User: The target is the iron-sulfur cluster assembly accessory protein from the Bacteroidota/Chlorobiota group.

Target sequence: MENTNQEIEITVERIPTGIEGATEADDIFISTRALEMISEIRRQNSVPEEYFLRMGVQGGGCSGFNYALGFDNEYDALNDREFFVGDLRLVIDRTSLFYLMGVTLDFVDGPQGRGFVFSNPHNLPTCGCQG

Starting binder: GLRQEEIKVEEKDGMLSVYNIIVDEDTGEKKSMPFMEFPIEYIESYEREDDDDSVTVTVRLKNGYVAKKSYDKNKPSRLFLPYMEREPQN

Predicted complex (target, then binder):
């Protein structure tokens, strides 16, 4: 008997953004798989301990934006926010926090691909810019 | 410290590889950091956007995901990691 309708539940850590009016659904979520992989990548590439993980968005305007994920060591006390998820130091700029509400960072490893995945439950289209 | 210098795209042996060149600022030594690689048979299309501020490589996969790797020329200390996201259905 084949069971093709199973959903795989993921274990996530919740990161409250601190934005006024936000609910728990507006938290940022990072799966334990993603946290483990971030730690492994840091180790395999000898990323120094002072580097934190930066998560955010780049671009904008009519063409939409891209997520940004990476290691960084330049903290801007005026514009950045700092979060601790277990031993992970996570840094997100204030503008990016607004765009990341409700977003999940996961890691997948399957036959068609392996890597980090950003999931937005509202998955809004990029169309709608006037002009 | 470390800084990102360049994104390279290579097609070899049926694979598309997208990787960063990272430079150790103290020694000048370069290394590659490739975490974005796909069999070409899984790729619908790919494109590179290179402008004054950034380089972005976008790989559109046949399974409905888009894989992205980018480099911000104004923030070379950031060691960007690739990611995927699902494209809207249209």
């Amino acid at each position: 008997m084949e069971n093709t309708n199973q959903e795989i539940e993921i274990t996530v850590e919740r990161i409250p953004t601190g934005i006024e009016g936000a609910t728990e659904a507006d938290d940022i979520f990072i799966s334990t798989r993603a946290l483990e992989m971030i730690s492994e990548i840091r180790r395999q590439n000898s990323v120094p301990e002072e580097y934190f993980l930066r998560m955010g968005v780049q671009g904008g305007g009519c063409s939409g934006f891209n997520y940004a994920l990476g290691f960084d060591n330049e903290y801007d006390a005026l514009n950045d926010r700092e979060f601790f998820v277990g031993d992970l130091r996570l840094v997100i700029d204030r503008t990016s926090l607004f765009y990341l509400m409700g977003v999940t960072l996961d890691f997948v490893d399957g036959p068609q691909g392996r890597g980090f995945v950003f999931s937005n439950p509202h998955n809004l289209p990029t169309c709608g810019c006037q002009g | 410290g470390l800084r990102q210098e360049e994104i390279k795209v290579e097609e070899k042996d049926g694979m598309l590889s997208v990787y960063n060149i990272i430079v150790d600022e103290d020694t000048g030594e370069k290394k590659s950091m490739p975490f974005m690689e796909f069999p070409i048979e899984y790729i619908e299309s790919y494109e590179r956007e290179d402008d004054d501020d950034s380089v972005t490589v976008t790989v559109r996969l046949k399974n409905g995901y888009v894989a992205k790797k980018s480099y911000d020329k104004n923030k070379p200390s950031r060691l960007f990691l690739p990611y995927m996201e699902r494209e809207p259905q249209n």

Model: Every structure and binding outcome here is a prediction drawn from a modeled interface, not a measurement.

User: What does K31L+F80Y+P82F do to the binder?

Model: This variant ranks lower than the starting design, which remains the baseline. K31, on a strand, hydrogen bonds to the backbone of target N45, which a leucine side chain cannot do. Loop positions 80 and 82 only graze the target before and after, while binder F35 loses contact with target I41. No single substitution can be blamed.

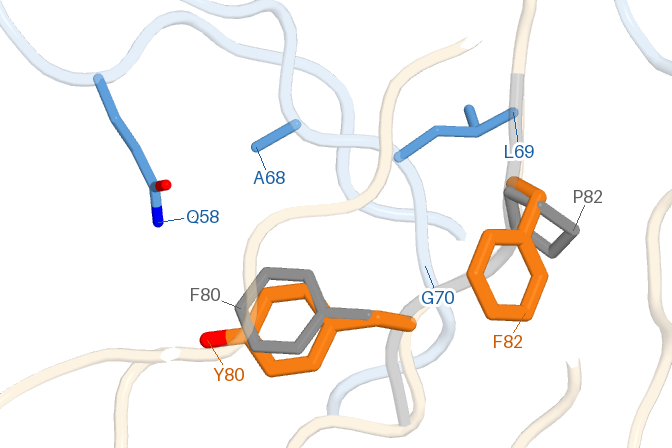
F80Y+P82F near target Q58, A68, L69 and G70, with old side chains in gray, new ones in orange and target residues in blue. Throughout, dashed lines are the polar contacts of just the one model drawn; the description keeps to bonds found in a majority of the models.

User: What about L2Y+R78E+M84Y?

Model: It is predicted to be very harmful. In the baseline, L2 rests against target P48, R78 forms a salt bridge with target D72, and M84 lies against target G115 and V117. The variant cannot be placed reliably, so its contacts are unknown. Glutamate might repel target D72, and the tyrosines might fit poorly.

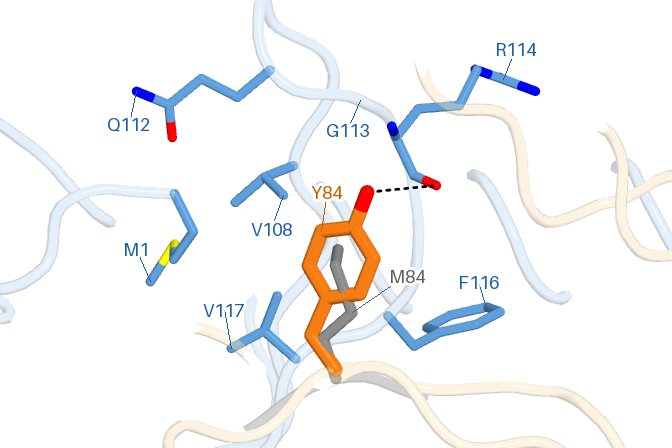
M84Y with target residues including R114, F116 and V117.

User: And Y83M alone?

Model: The binder is less likely to bind, by the model. Y83, on a strand, sits against target Y67, F116 and F118 and hydrogen bonds to the backbone of Y67. Methionine keeps the phenylalanine contacts and reaches target L69 but loses Y67, and hydrogen bonds to target N66 and Q112 disappear elsewhere. This aromatic patch seems to prefer a ring with a polar tip.

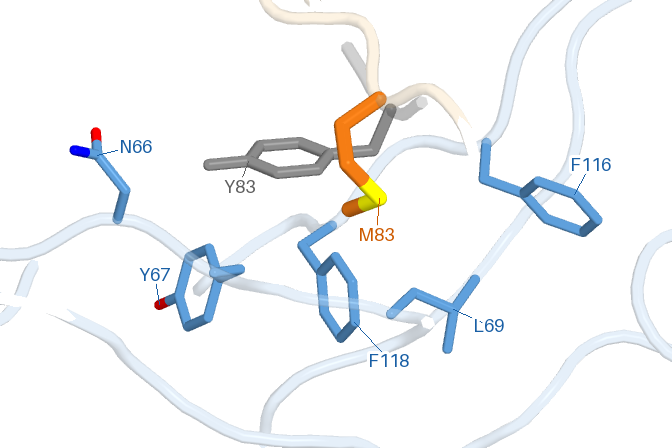
Y83M beside target Y67, L69, F116 and F118.

User: How does F80D fare?

Model: It is predicted to be harmless but no improvement, so the baseline stays. F80 only brushes the target strand around L69 and G70, as does aspartate, suggesting that the ring contributes little. Elsewhere, the loop around binder M33 trades contacts and S77 loses its hydrogen bond to target E74.

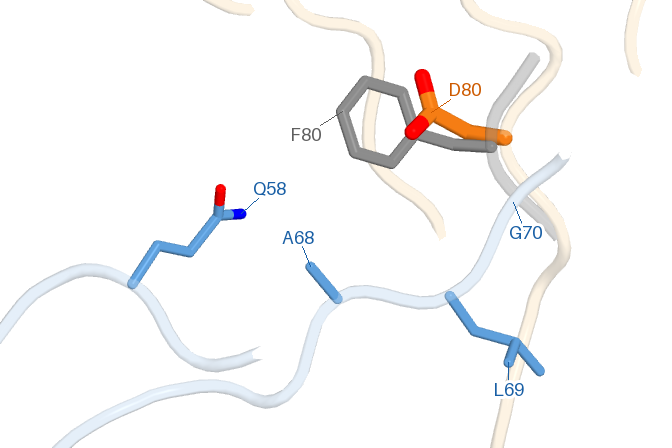
F80D near target Q58, A68, L69 and G70.

User: What happens with S77A+R78A?

Model: The variant ranks lower. In this binder loop, S77 hydrogen bonds to target E74, and R78 pairs with target D72 while lying close to the positively charged target R54. The alanines leave only faint contacts. The polar interactions with this acidic patch probably outweigh any repulsion between the arginines.

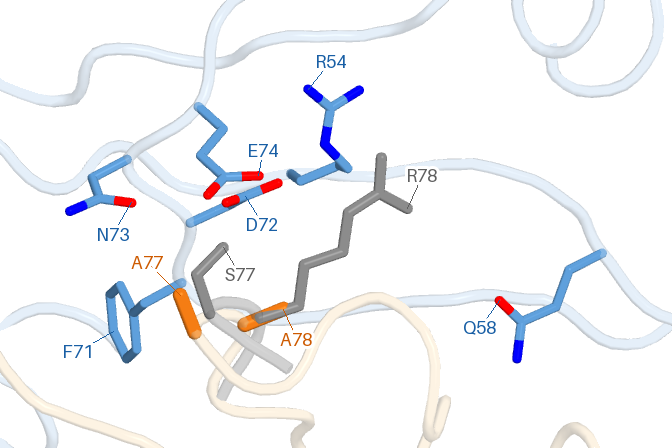
S77A+R78A beside target R54, D72 and E74.

User: And K31T+E85Q?

Model: It ranks about level with the baseline and is not carried forward. Threonine gives up the hydrogen bond from K31 to target N45, while glutamine lies against target Y67 just as E85 does. Neither that bond nor the charge at strand position 85 appears essential.

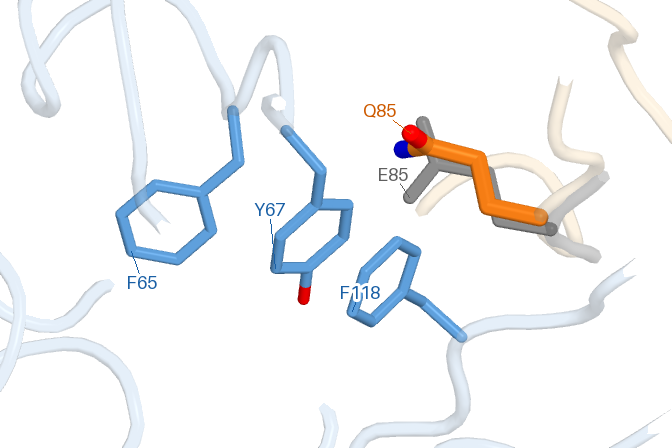
E85Q with target F65, Y67 and F118.

User: What does L79Y do?

Model: This substitution is predicted to be harmful. Loop residue L79 nestles against target Y51 and F71 and makes a backbone hydrogen bond with F71. Tyrosine loses these interactions and lies instead against target R54, Q58, A68 and L69. The larger ring apparently cannot use the site that suits leucine.

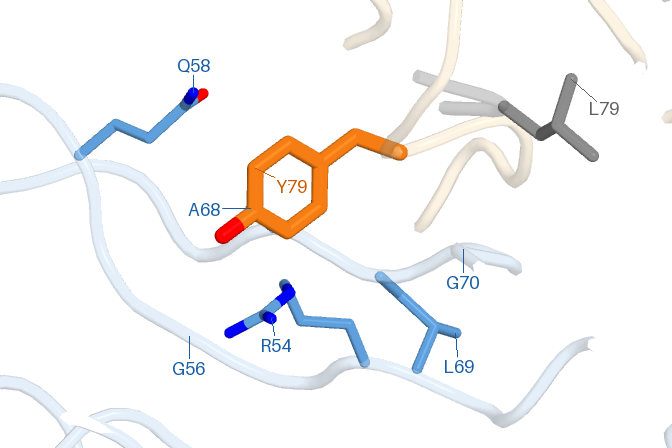
L79Y near target R54, Q58, A68 and L69, with the old binder laid onto the new pose.

User: How about L2I+Y83K?

Model: It ranks far lower. Isoleucine preserves the contacts of L2 and adds packing against target Y51. Lysine still hydrogen bonds to the backbone of target Y67 but loses target F116, and contacts with target N45, G70 and V117 drop away elsewhere. A charge amid aromatic residues is the likelier problem, though the substitutions are not separated.

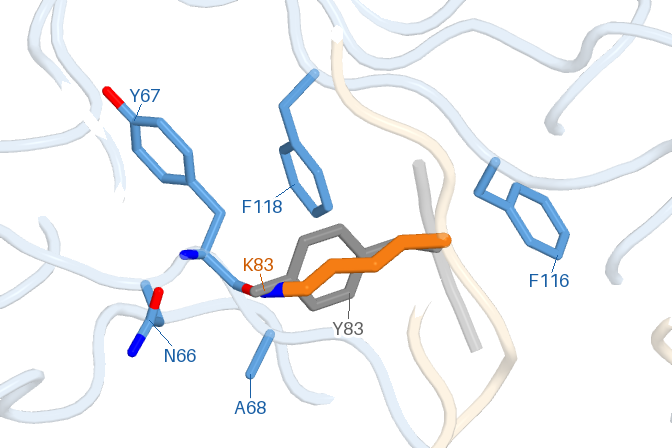
Y83K beside target Y67, F116 and F118.

User: And K75R+F80S?

Model: This variant ranks higher and becomes the baseline. Loop residue K75 has no stable target contact, whereas arginine lightly touches target E74. Serine, like F80, just skims target L69 and G70. Attraction to the acidic patch or removal of an underused hydrophobic ring may help, but such faint contacts do not settle it.

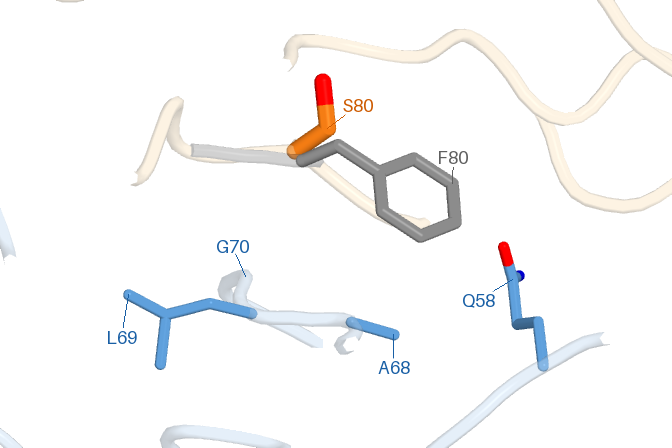
F80S near target Q58, A68, L69 and G70.

User: What comes of M36S?

Model: It is predicted to be helpful and joins the baseline. Neither methionine nor serine at this strand position makes lasting contact with the target. Elsewhere, binder Y65 now rests against target Q112, and S77 against target E74, so the benefit may be indirect.

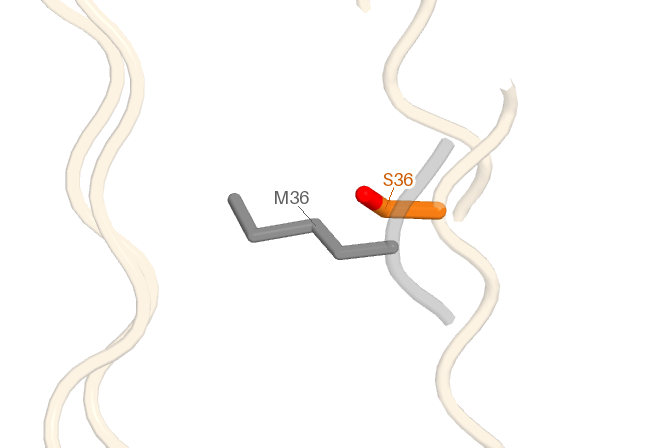
M36S, with no target residue close enough to be drawn.

User: What about L2M+D72E+L79Q?

Model: By the model, this variant is much less likely to bind. Methionine loses the hold of L2 on target P48 and Y51, and binder position 72 goes from no stable contact to grazing target Q58. Glutamine keeps the backbone bond of L79 to target F71 but not its packing against Y51 and F71. Lost hydrophobic contact is a plausible cause.

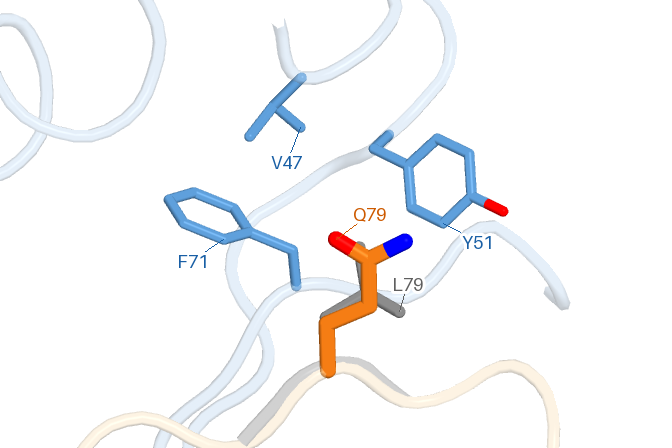
L79Q with target V47, Y51 and F71.

User: How does M33L+Y83V compare?

Model: It ranks lower. Leucine at loop position 33 meets target N45 as methionine does. Valine touches target L69 and F118 but loses the contacts of Y83 with target Y67 and F116, including the hydrogen bond. It is probably too short to span the patch.

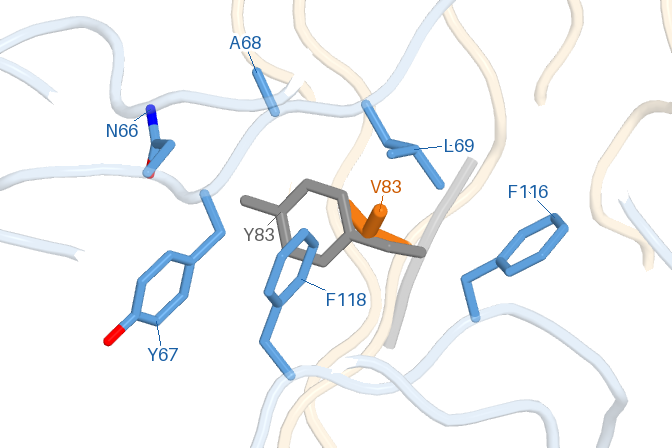
Y83V beside target Y67, L69, F116 and F118.

User: And K31S+M33L+F35P?

Model: The model finds this variant more likely to bind, and all three substitutions enter the baseline. Serine drops the bond from K31 to target N45, while L33 keeps contact with N45 and adds target F71. Position 35 has no stable contact either way, and binder L2 gains packing against target Y51. Proline may shape the loop so that leucine reaches the aromatic ring, but the credit belongs to the set.

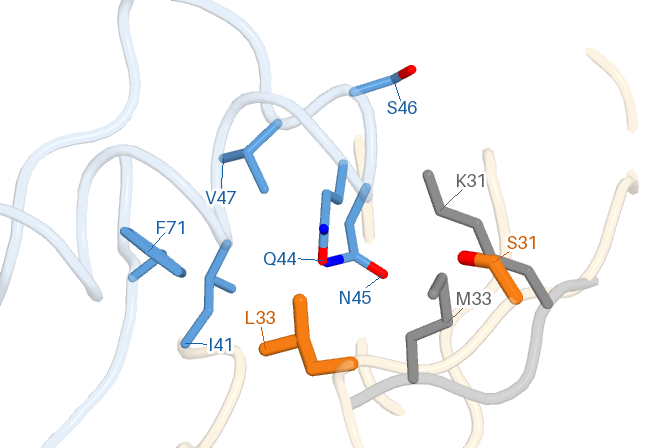
K31S+M33L near target I41, N45 and F71.

User: What does S70E+Y83V do?

Model: It is predicted to be very harmful. Binder S70, on a strand, hydrogen bonds to target Q58 in this baseline, and the longer glutamate only brushes it. Valine again loses target Y67 and F116, and binder N63 loses its bond to the backbone of target Q112. These losses may add up.

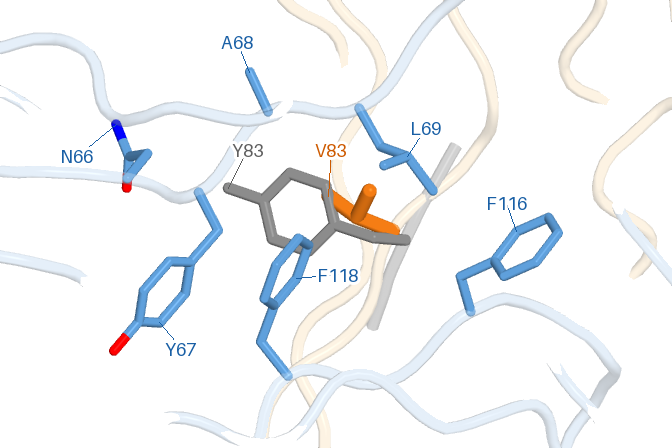
Y83V with target N66, Y67, L69, F116 and F118.

User: What about R78K+L79S+E85N?

Model: This variant ranks far lower. The baseline residues supply the salt bridge to target D72 and packing against target Y51, F71 and Y67, but no trustworthy arrangement emerges for their replacements. Since lysine keeps the charge, losing the hydrophobic L79 is a reasonable suspect, though an unproven one.

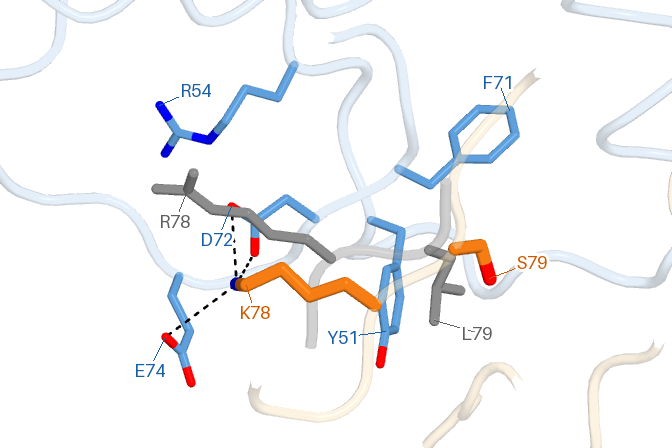
R78K+L79S near target Y51, R54, F71 and D72.

User: And Y83V+E85Q?

Model: The pair is predicted to be harmful. Glutamine stays against target Y67 and adds hydrogen bonds to the backbone of target F65 and Y67. Valine once more reaches only target L69 and F118, and the new bonds do not seem to make up for the missing tyrosine.

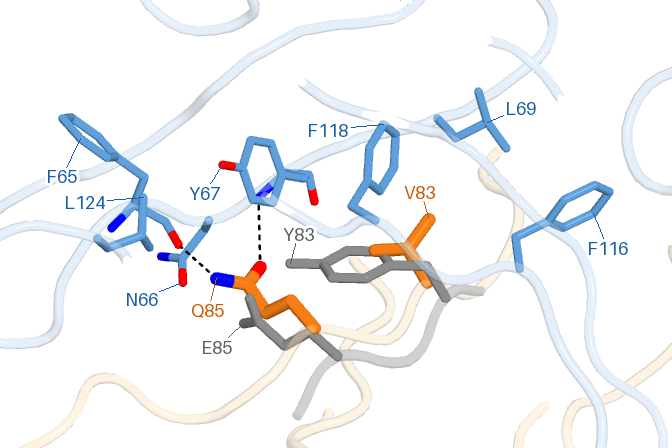
Y83V+E85Q beside target F65, Y67, F116 and F118.

User: How does S77D+E85Q fare?

Model: It is much less likely to bind, by the model. In this baseline, S77 hydrogen bonds to target D72 and E74. Aspartate loses those bonds and puts a negative charge beside these acids, while binder S70 loses its bond to target Q58. Glutamine keeps its contact with target Y67, so repulsion at position 77 is the likelier explanation.

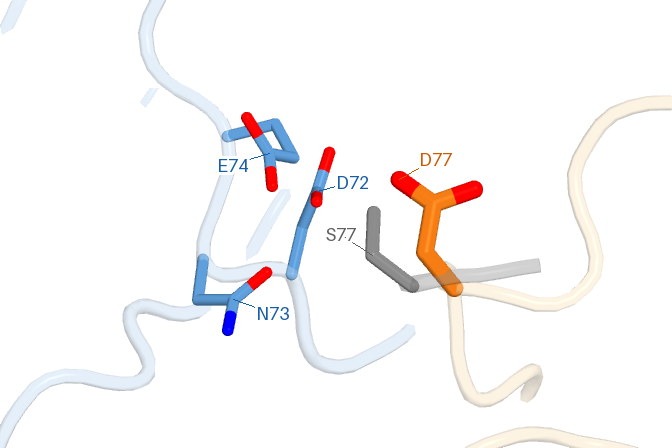
S77D with target D72, N73 and E74.

User: What happens with S70D+Y83M+M84Q?

Model: The variant ranks far lower. Aspartate preserves the hydrogen bond to target Q58. Methionine lies against the target's aromatic patch but lacks the bond from Y83 to target Y67. Glutamine keeps the backbone pairing of M84 with target F116 and F118, yet loses contact with G115. Side chains evidently matter even where strand pairing survives, though their separate effects are unclear.

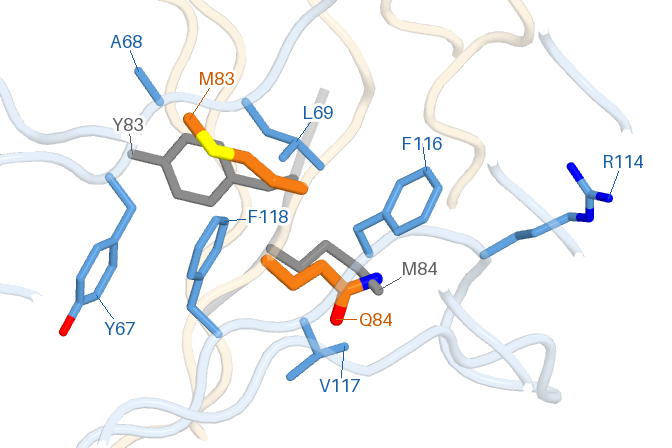
Y83M+M84Q near target Y67, F116, V117 and F118.

User: And L33P+S77D?

Model: It is predicted to be harmful. Proline keeps the contact of L33 with target N45 but loses target F71, and aspartate again trades hydrogen bonds for a like charge beside target D72 and E74. New contacts from binder I22 and S31 to target N45, and from F38 to target G113, apparently do not compensate.

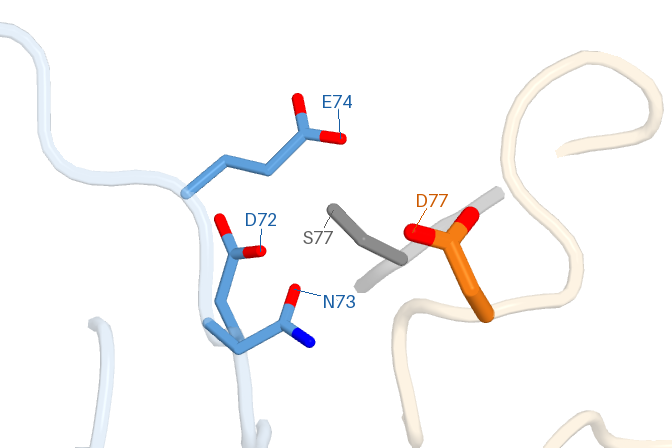
S77D beside target D72, N73 and E74.

User: Which design is best overall?

Model: The baseline carrying K31S+M33L+F35P+M36S+K75R+F80S ranks far higher than the start, and its interface is predicted with confidence.

Final binder: GLRQEEIKVEEKDGMLSVYNIIVDEDTGEKSSLPPSEFPIEYIESYEREDDDDSVTVTVRLKNGYVAKKSYDKNRPSRLSLPYMEREPQN

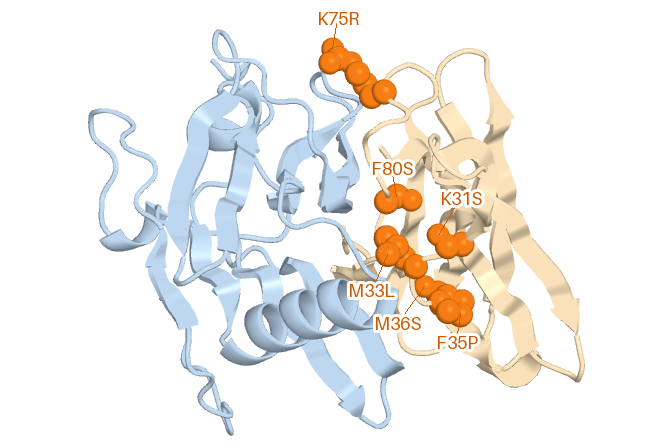
The final complex, with the target in pale blue, the binder in pale orange and side chains that differ from the start as orange spheres.

User: What does this target want from a binder?

Model: The predictions favor an interface carried by binder positions 77 to 85. Backbone hydrogen bonds join L79 to target F71, L81 to target L69, and M84 to target F116 and F118. Each also supplies a hydrophobic side chain, although L81 is never varied. Position 83 does best with tyrosine, which covers target Y67, F116 and F118 while donating a hydrogen bond. Beside target D72 and E74, the favored residues are a small neutral donor at 77 and arginine at 78.

Around this core, leucines at binder positions 2 and 33 extend the packing over target P48, Y51 and F71, and S70 bonds to target Q58. The predicted gains come with substitutions at the margins, around 31 to 36 and at 75 and 80, that leave the main contact residues in place. Position 80 accepts small polar residues, and 85 appears to tolerate glutamine.

The predictions argue against negative charge at 77 or 78, alanines in place of that pair, tyrosine or polar residues at 79, and methionine, valine or lysine at 83. Tyrosine and glutamine at 84 also look unfavorable. Of these warnings, only L79Y and Y83M rest on single substitutions; the others are inferred from combinations.